# Antibody Fv substitutions against a helix-hairpin-helix domain-containing protein

The target is a helix-hairpin-helix domain-containing protein from the Rhizobium/Agrobacterium group.

Target sequence: MHSRQPTKRSDLVIRSNLPGWLIKALRESGVKRLSRLQQMSDKEVLDLPGVGTRSLQIIRTALAPDQQMH

Starting Fv, with heavy (HC) and light (LC) chains each numbered sequentially: VH: EVQLQQSGAELVRPGALVKLSCKASGFDIDSPYIHWVKQRPEQGLELIGWIDLDDGTTIYDPKFQDKASITADTSSNTAYLQLSSLTSEDTAVYYCARLSRFSPNYWGQGTTLTVSS VL: DIKMTQSPSSMSASLGESVTITCKASRDILNFLSWYQQKPWKSPKTLIYYASKLDDGVPSRFSGSGSGQDYSLTISSLESDDTATYYCLQQFSLSGTFGSGTKLELK

In silico complex, binder last:
Amino acid sequence: MHSRQPTKRSDLVIRSNLPGWLIKALRESGVKRLSRLQQMSDKEVLDLPGVGTRSLQIIRTALAPDQQMH
Amino acid sequence: EVQLQQSGAELVRPGALVKLSCKASGFDIDSPYIHWVKQRPEQGLELIGWIDLDDGTTIYDPKFQDKASITADTSSNTAYLQLSSLTSEDTAVYYCARLSRFSPNYWGQGTTLTVSS
Amino acid sequence: DIKMTQSPSSMSASLGESVTITCKASRDILNFLSWYQQKPWKSPKTLIYYASKLDDGVPSRFSGSGSGQDYSLTISSLESDDTATYYCLQQFSLSGTFGSGTKLELK
Repeated sequence: MHSRQPTKRSDLVIRSNLPGWLIKALRESGVKRLSRLQQMSDKEVLDLPGVGTRSLQIIRTALAPDQQMH
Repeated sequence: EVQLQQSGAELVRPGALVKLSCKASGFDIDSPYIHWVKQRPEQGLELIGWIDLDDGTTIYDPKFQDKASITADTSSNTAYLQLSSLTSEDTAVYYCARLSRFSPNYWGQGTTLTVSS
Repeated sequence: DIKMTQSPSSMSASLGESVTITCKASRDILNFLSWYQQKPWKSPKTLIYYASKLDDGVPSRFSGSGSGQDYSLTISSLESDDTATYYCLQQFSLSGTFGSGTKLELK
């Protein structure tokens, strides 16, 4: 008897641990899912209004797989 | 330009429920967020919360989580503020606003709510 | 929660003078601070967003400055029309927080 129980975390930017100001900026550009955000290149992220290199670092750190080991 | 038109003044009794409206119109809407702001007589501005008019997502200031309910009708670009279990503390002018961090901001004309026994 | 400390609570000044109003946040808010003017019996009007950007139609005698936790609104060459209450707003957090306001009166 096989059962798949996927581990669920919300894919929604609004439910993430990102800073509130960054959540609002991402949503203003139509980026509402972490999966979409994770697929964006560094250039694409930096082209978003109100998003710079510090924001990019925050995004990459927050979505890194090692964050989830703890 | 964006215009925010609010519903008319309300006079209600304690314990009642009221629903205020804010219709957004105009071109070049850069931010989907409508904020609700409370101002008691001769007092300052308090942010109640906001709603994303595109998808109905809401955020509340903790002080208002049990008092206020913010909703929207995306087809008419209208946000609503519902206030429950009204007391004299709810007597205030209520503003809706588009409060963007990176672009111009817009304010409605305000709706006066009077809670009187 | 981010606390905003606005000062002074009230002030008087003469035509042509320059005044400065301050807001201090309880943490770094990365310039996500706006300034508003509210005249009696009127809705607020936006002056400044993103700490230093003038909103449309705002005279250049209004200026915003600051970074980190400390922000200021400066009004130069005061006019009688500047009699109003001024508020800051932090938009660093999802919910945001207004300052308590500064009432400015012209002598």

All structures and effects on binding are model predictions, untested by any assay.

## HC CDR-H1 and CDR-H2

In trial 1, consider HC S31A: relative to the starting design, the predicted affinity is lowered. Ser31 only grazes target Glu28, and the alanine variant has no reliable pose. Removing the hydroxyl may cost a polar interaction, but so marginal a contact explains little.

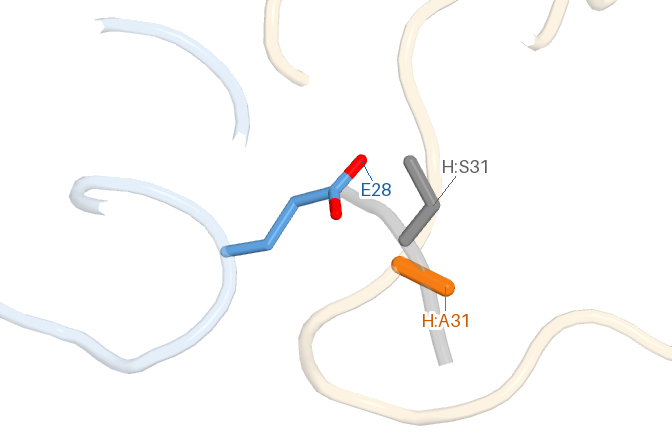
HC S31A beside target Glu28, with the old side chain gray, the new one orange and target residues blue. Only one of the repeated predictions is pictured each time, with dashes for its possible hydrogen bonds; the description keeps to bonds found in a majority of the models.

Think of trial 2, HC D54N with HC T57R, as a large downgrade to predicted binding. Asp54 lies at the edge of target Lys32, while Thr57 rests on target Ile14 and Arg27 and hydrogen-bonds to the latter. The variant cannot be placed with confidence. Removing an acid and adding a base plausibly disfavors this positively charged patch.

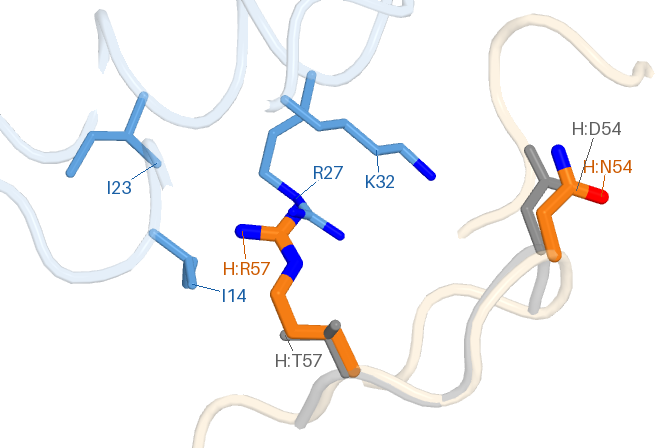
HC T57R and D54N, overlaid on the earlier pose, with target Ile14, Ile23, Arg27 and Lys32.

## The CDR3 loops and HC positions 32 and 33

Bearing HC R101L and LC Q91G, the trial 3 binder is predicted to bind more strongly. HC Arg101 forms a salt bridge with target Glu28 but also sits against the like charge of Lys24; leucine instead packs against target Trp21. LC Gln91 merely brushes Trp21 and Lys24, whereas Gly91 hydrogen-bonds to Lys24 through its backbone, as LC Ser93 now does. Less repulsion and more room for the lysine may both help. Both substitutions are carried forward.

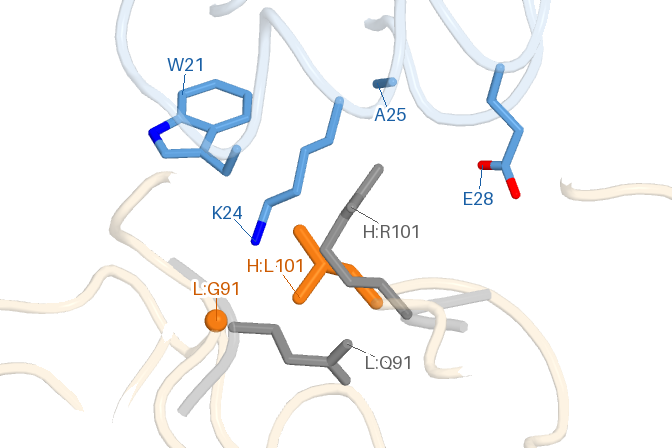
HC R101L and LC Q91G with target Trp21, Lys24, Ala25 and Glu28.

In trial 4, HC P32Y with HC Y33E is likely about neutral for binding, and the trial 3 design stays. Position 32 makes no stable contact as either residue. Tyr33 hydrogen-bonds to the backbone of target Lys24 and Glu28, whereas Glu33 forms a salt bridge with target Arg27. Meanwhile, HC Thr57 loses Arg27 and HC Asp55 loses its salt bridge to target Lys32, so gains and losses may cancel.

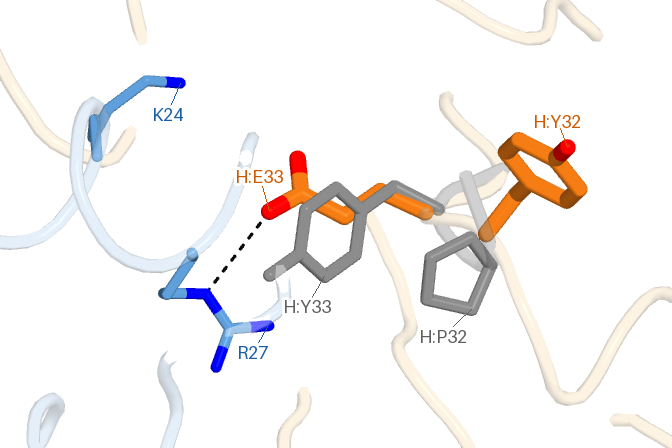
HC Y33E and P32Y near target Lys24 and Arg27, with the old binder overlaid on the new pose.

## LC aromatics, CDR-L3 and HC position 54

For trial 5, consider LC G91E with LC F92S: the computed affinity falls below that of the best design so far. The backbone hydrogen bonds from positions 91 and 92 to target Lys24 and Trp21 survive, but serine cannot reproduce the packing of Phe92 on Trp21. The pose shifts, and HC Leu101 also leaves Trp21. Poorer burial of the indole ring is a reasonable explanation.

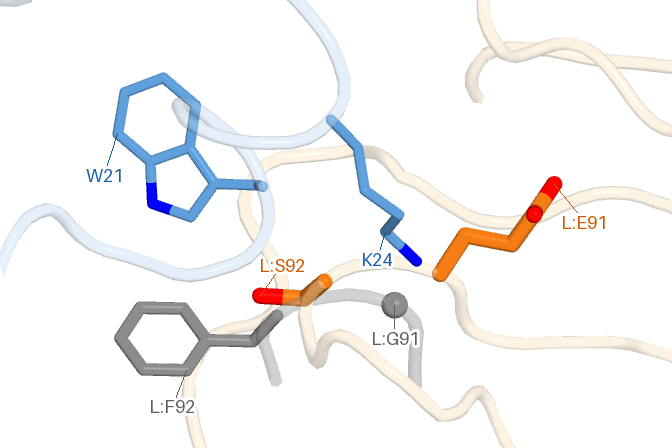
LC F92S and G91E with target Trp21 and Lys24.

Think of trial 6, HC D54R with LC G91L, as a severe downgrade to modelled binding. No dependable pose emerges. Arginine replaces an acid near target Lys32, inviting repulsion, while leucine adds bulk where the Gly91 backbone meets target Lys24. Either could be responsible.

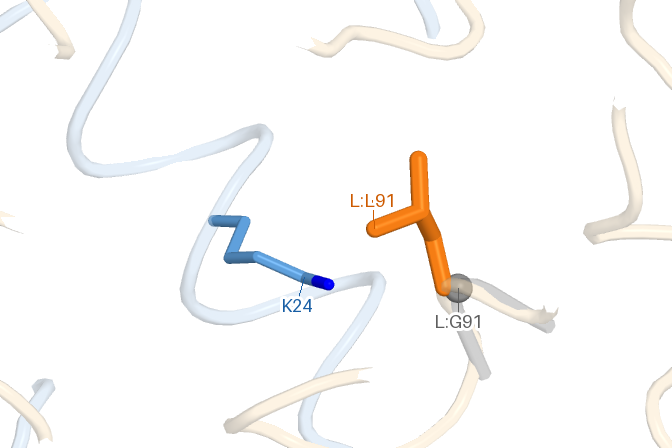
LC G91L, overlaid on the earlier pose, with target Lys24.

Bearing LC F92L and LC S93N, the trial 7 binder is expected to bind far less strongly. Phe92 packs against target Trp21 and shares a backbone hydrogen bond with it, and the Ser93 backbone bonds to target Lys24. The variant's placement is uncertain, so the fate of these contacts is unknown. A smaller hydrophobic surface or an altered loop shape might contribute.

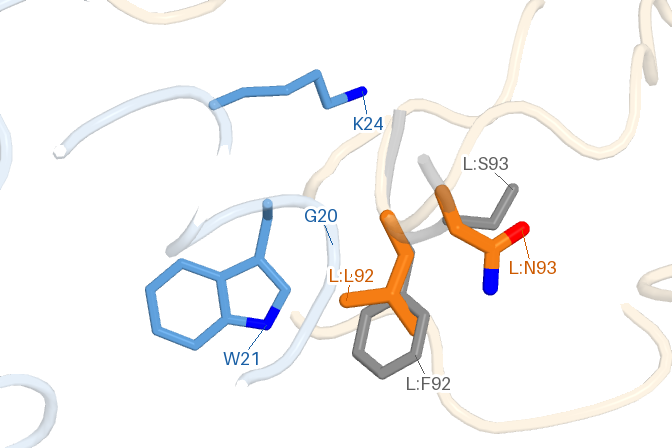
LC F92L and S93N, overlaid on the earlier pose, with target Gly20, Trp21 and Lys24.

In trial 8, LC F32L with LC G91L is likely very detrimental to binding. The pair removes the CDR-L1 aromatic ring that lies against target Trp21 and again adds bulk beside Lys24. As with the other Leu91 variant, no pose is well supported, which suggests crowding without isolating it. The trial 3 design remains the best so far.

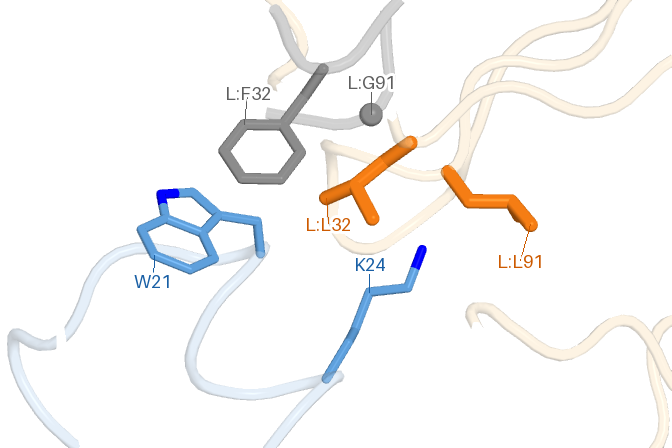
LC G91L and F32L with target Trp21 and Lys24.

## HC positions 57, 28 and 101, and LC position 93

For trial 9, consider HC T57V with LC S93T: the predicted affinity is raised. Val57 keeps threonine's packing on target Ile14 and Arg27 but gives up the hydrogen bond to Arg27. LC Thr93 retains the backbone bond to target Lys24, while HC Asp55 loses its salt bridge to target Lys32. Valine may better suit the isoleucine and the aliphatic stem of the arginine, although the contacts show no clear gain. Both substitutions are kept.

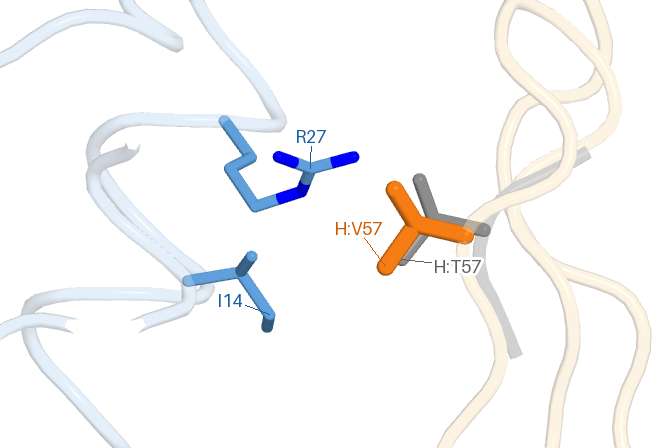
HC T57V with target Ile14 and Arg27.

Think of trial 10, HC D28T with HC L101F, as an upgrade to predicted binding. Position 28 has no stable contact before or after. Leu101, which in the trial 9 design touches target Lys24, Ala25 and Glu28, gives way to a phenylalanine with no persistent partner. HC Tyr33 gains packing and a hydrogen bond at Lys24, so the benefit may be indirect. This becomes the best design so far.

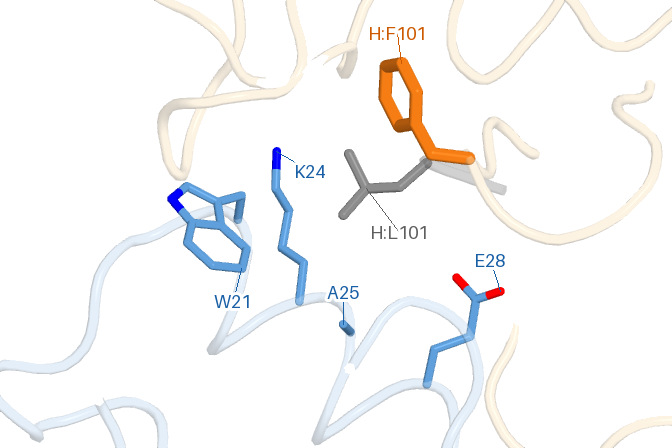
HC L101F with target Trp21, Lys24, Ala25 and Glu28.

## HC positions 52 and 33, and LC position 92

Bearing HC D52V and LC F92L, the trial 11 binder is predicted to bind much more weakly. Asp52 forms salt bridges with target Arg27 and Lys32, which valine cannot do, and the Phe92 ring against target Trp21 is removed too. The variant finds no convincing pose, perhaps because two separate anchors are disturbed at once.

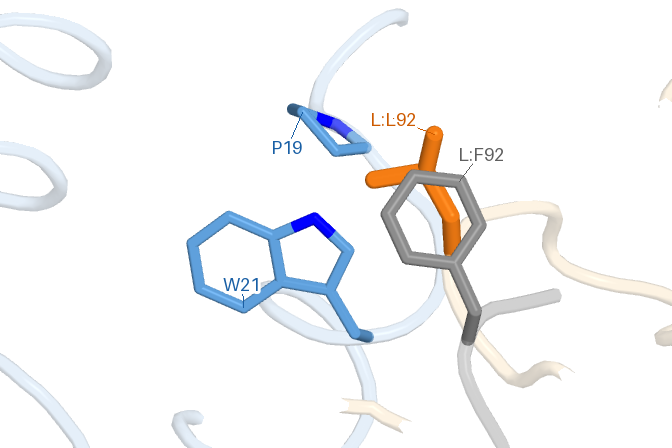
LC F92L with target Pro19 and Trp21.

In trial 12, HC Y33R with LC F92L is likely detrimental to binding. Arg33 still packs on target Lys24 and gains a salt bridge to Glu28, but lacks tyrosine's hydrogen bonds to their backbone. HC Ser31 also loses a hydrogen bond to target Lys32. LC Leu92 preserves both the packing and the backbone bond with target Trp21. Positive charge near Lys24 and Arg27 may be the cost, although leucine could also fit less well.

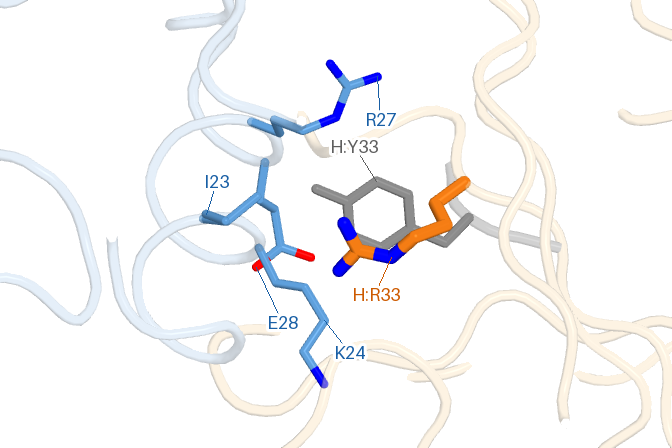
HC Y33R with target Ile23, Lys24, Arg27 and Glu28.

For trial 13, consider HC Y33V alone: the modelled affinity is raised, and the substitution is carried forward. Tyr33 contacts target Lys24, Arg27 and Glu28, while Val33 touches nothing consistently. HC Ser103, however, gains a hydrogen bond to Glu28. The smaller side chain may give CDR-H3 better access to this glutamate, and the tyrosine's contacts appear dispensable.

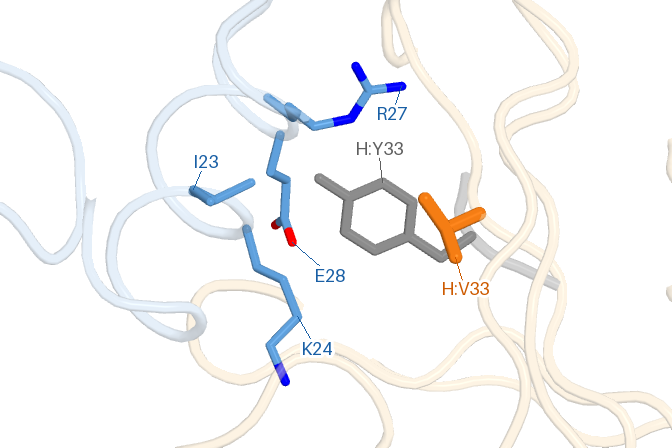
HC Y33V with target Ile23, Lys24, Arg27 and Glu28.

## CDR-H3 and the neighboring HC loops

Think of trial 14, HC P32L with HC F101L, as roughly neutral for predicted binding. Position 32 again makes no lasting contact. Unlike Phe101, Leu101 packs against target Trp21 and Lys24, but HC Phe102 loses target Pro49 and HC Ser103 loses its bond to Glu28. Contacts seem to be redistributed without net benefit, and the trial 13 design is retained.

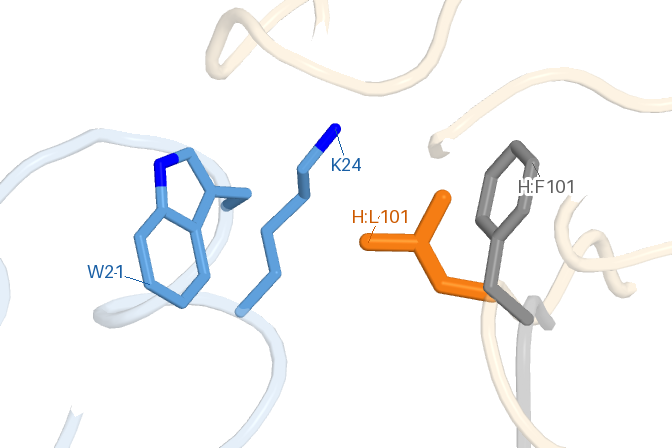
HC F101L with target Trp21 and Lys24.

Bearing HC D52P and HC R98W, the trial 15 binder is expected to bind less strongly. Pro52 packs on target Ile14 and Arg27 in place of aspartate's salt bridges to Arg27 and Lys32. Trp98 only skims target Glu28, with which Arg98 forms a salt bridge. HC Asp54 picks up Arg27, but this and the new packing apparently fail to make up for the lost charge pairs.

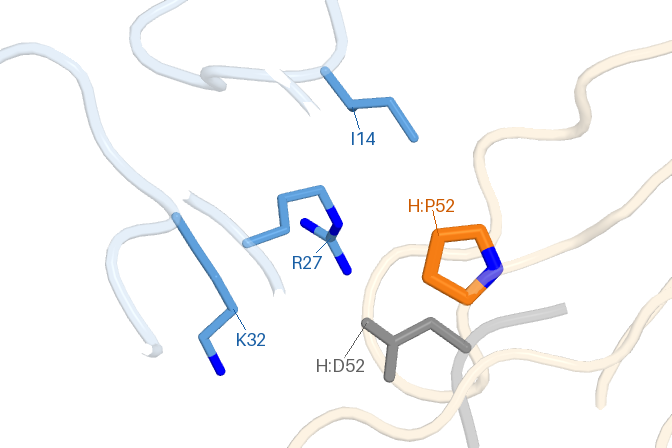
HC D52P with target Ile14, Arg27 and Lys32.

## The resulting interface

The best design overall comes from trial 13 and carries HC D28T, Y33V, T57V and R101F with LC Q91G and S93T. Its interface is confidently modelled, and its predicted binding is far better than that of the starting design.

Final sequence: VH: EVQLQQSGAELVRPGALVKLSCKASGFTIDSPVIHWVKQRPEQGLELIGWIDLDDGVTIYDPKFQDKASITADTSSNTAYLQLSSLTSEDTAVYYCARLSFFSPNYWGQGTTLTVSS VL: DIKMTQSPSSMSASLGESVTITCKASRDILNFLSWYQQKPWKSPKTLIYYASKLDDGVPSRFSGSGSGQDYSLTISSLESDDTATYYCLQGFTLSGTFGSGTKLELK

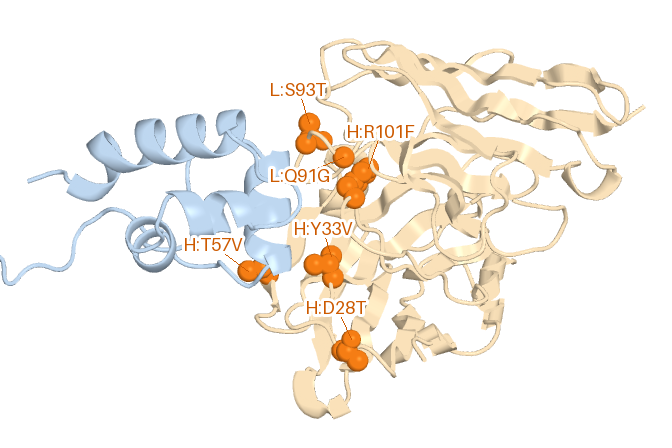
The final complex, with the target pale blue, the binder pale orange and side chains that differ from the start as orange spheres.

The predictions favor a hydrophobic surround for target Trp21, supplied by LC Leu30, Phe32 and Phe92. They also favor glycine at LC 91, whose backbone joins that of Thr93 in binding target Lys24 while HC Trp50 packs against it. Nonpolar side chains suit target Ile14, which meets HC Val57 and LC Leu94, and the Pro49–Gly50 loop, which meets HC Phe102.

Charge is best matched locally. HC Asp52, Asp54 and Asp55 pair with target Arg27 and Lys32, while HC Arg98, Ser100 and Ser103 engage target Glu28. A small valine is preferred to tyrosine at HC 33, and either leucine or phenylalanine serves at HC 101.

The predictions disfavor alanine at HC 31. They also argue against placing arginine near the target's basic residues, removing the HC 52 acid, enlarging LC 91 or replacing the aromatics around Trp21, although these lessons rest on paired substitutions whose individual effects remain unresolved.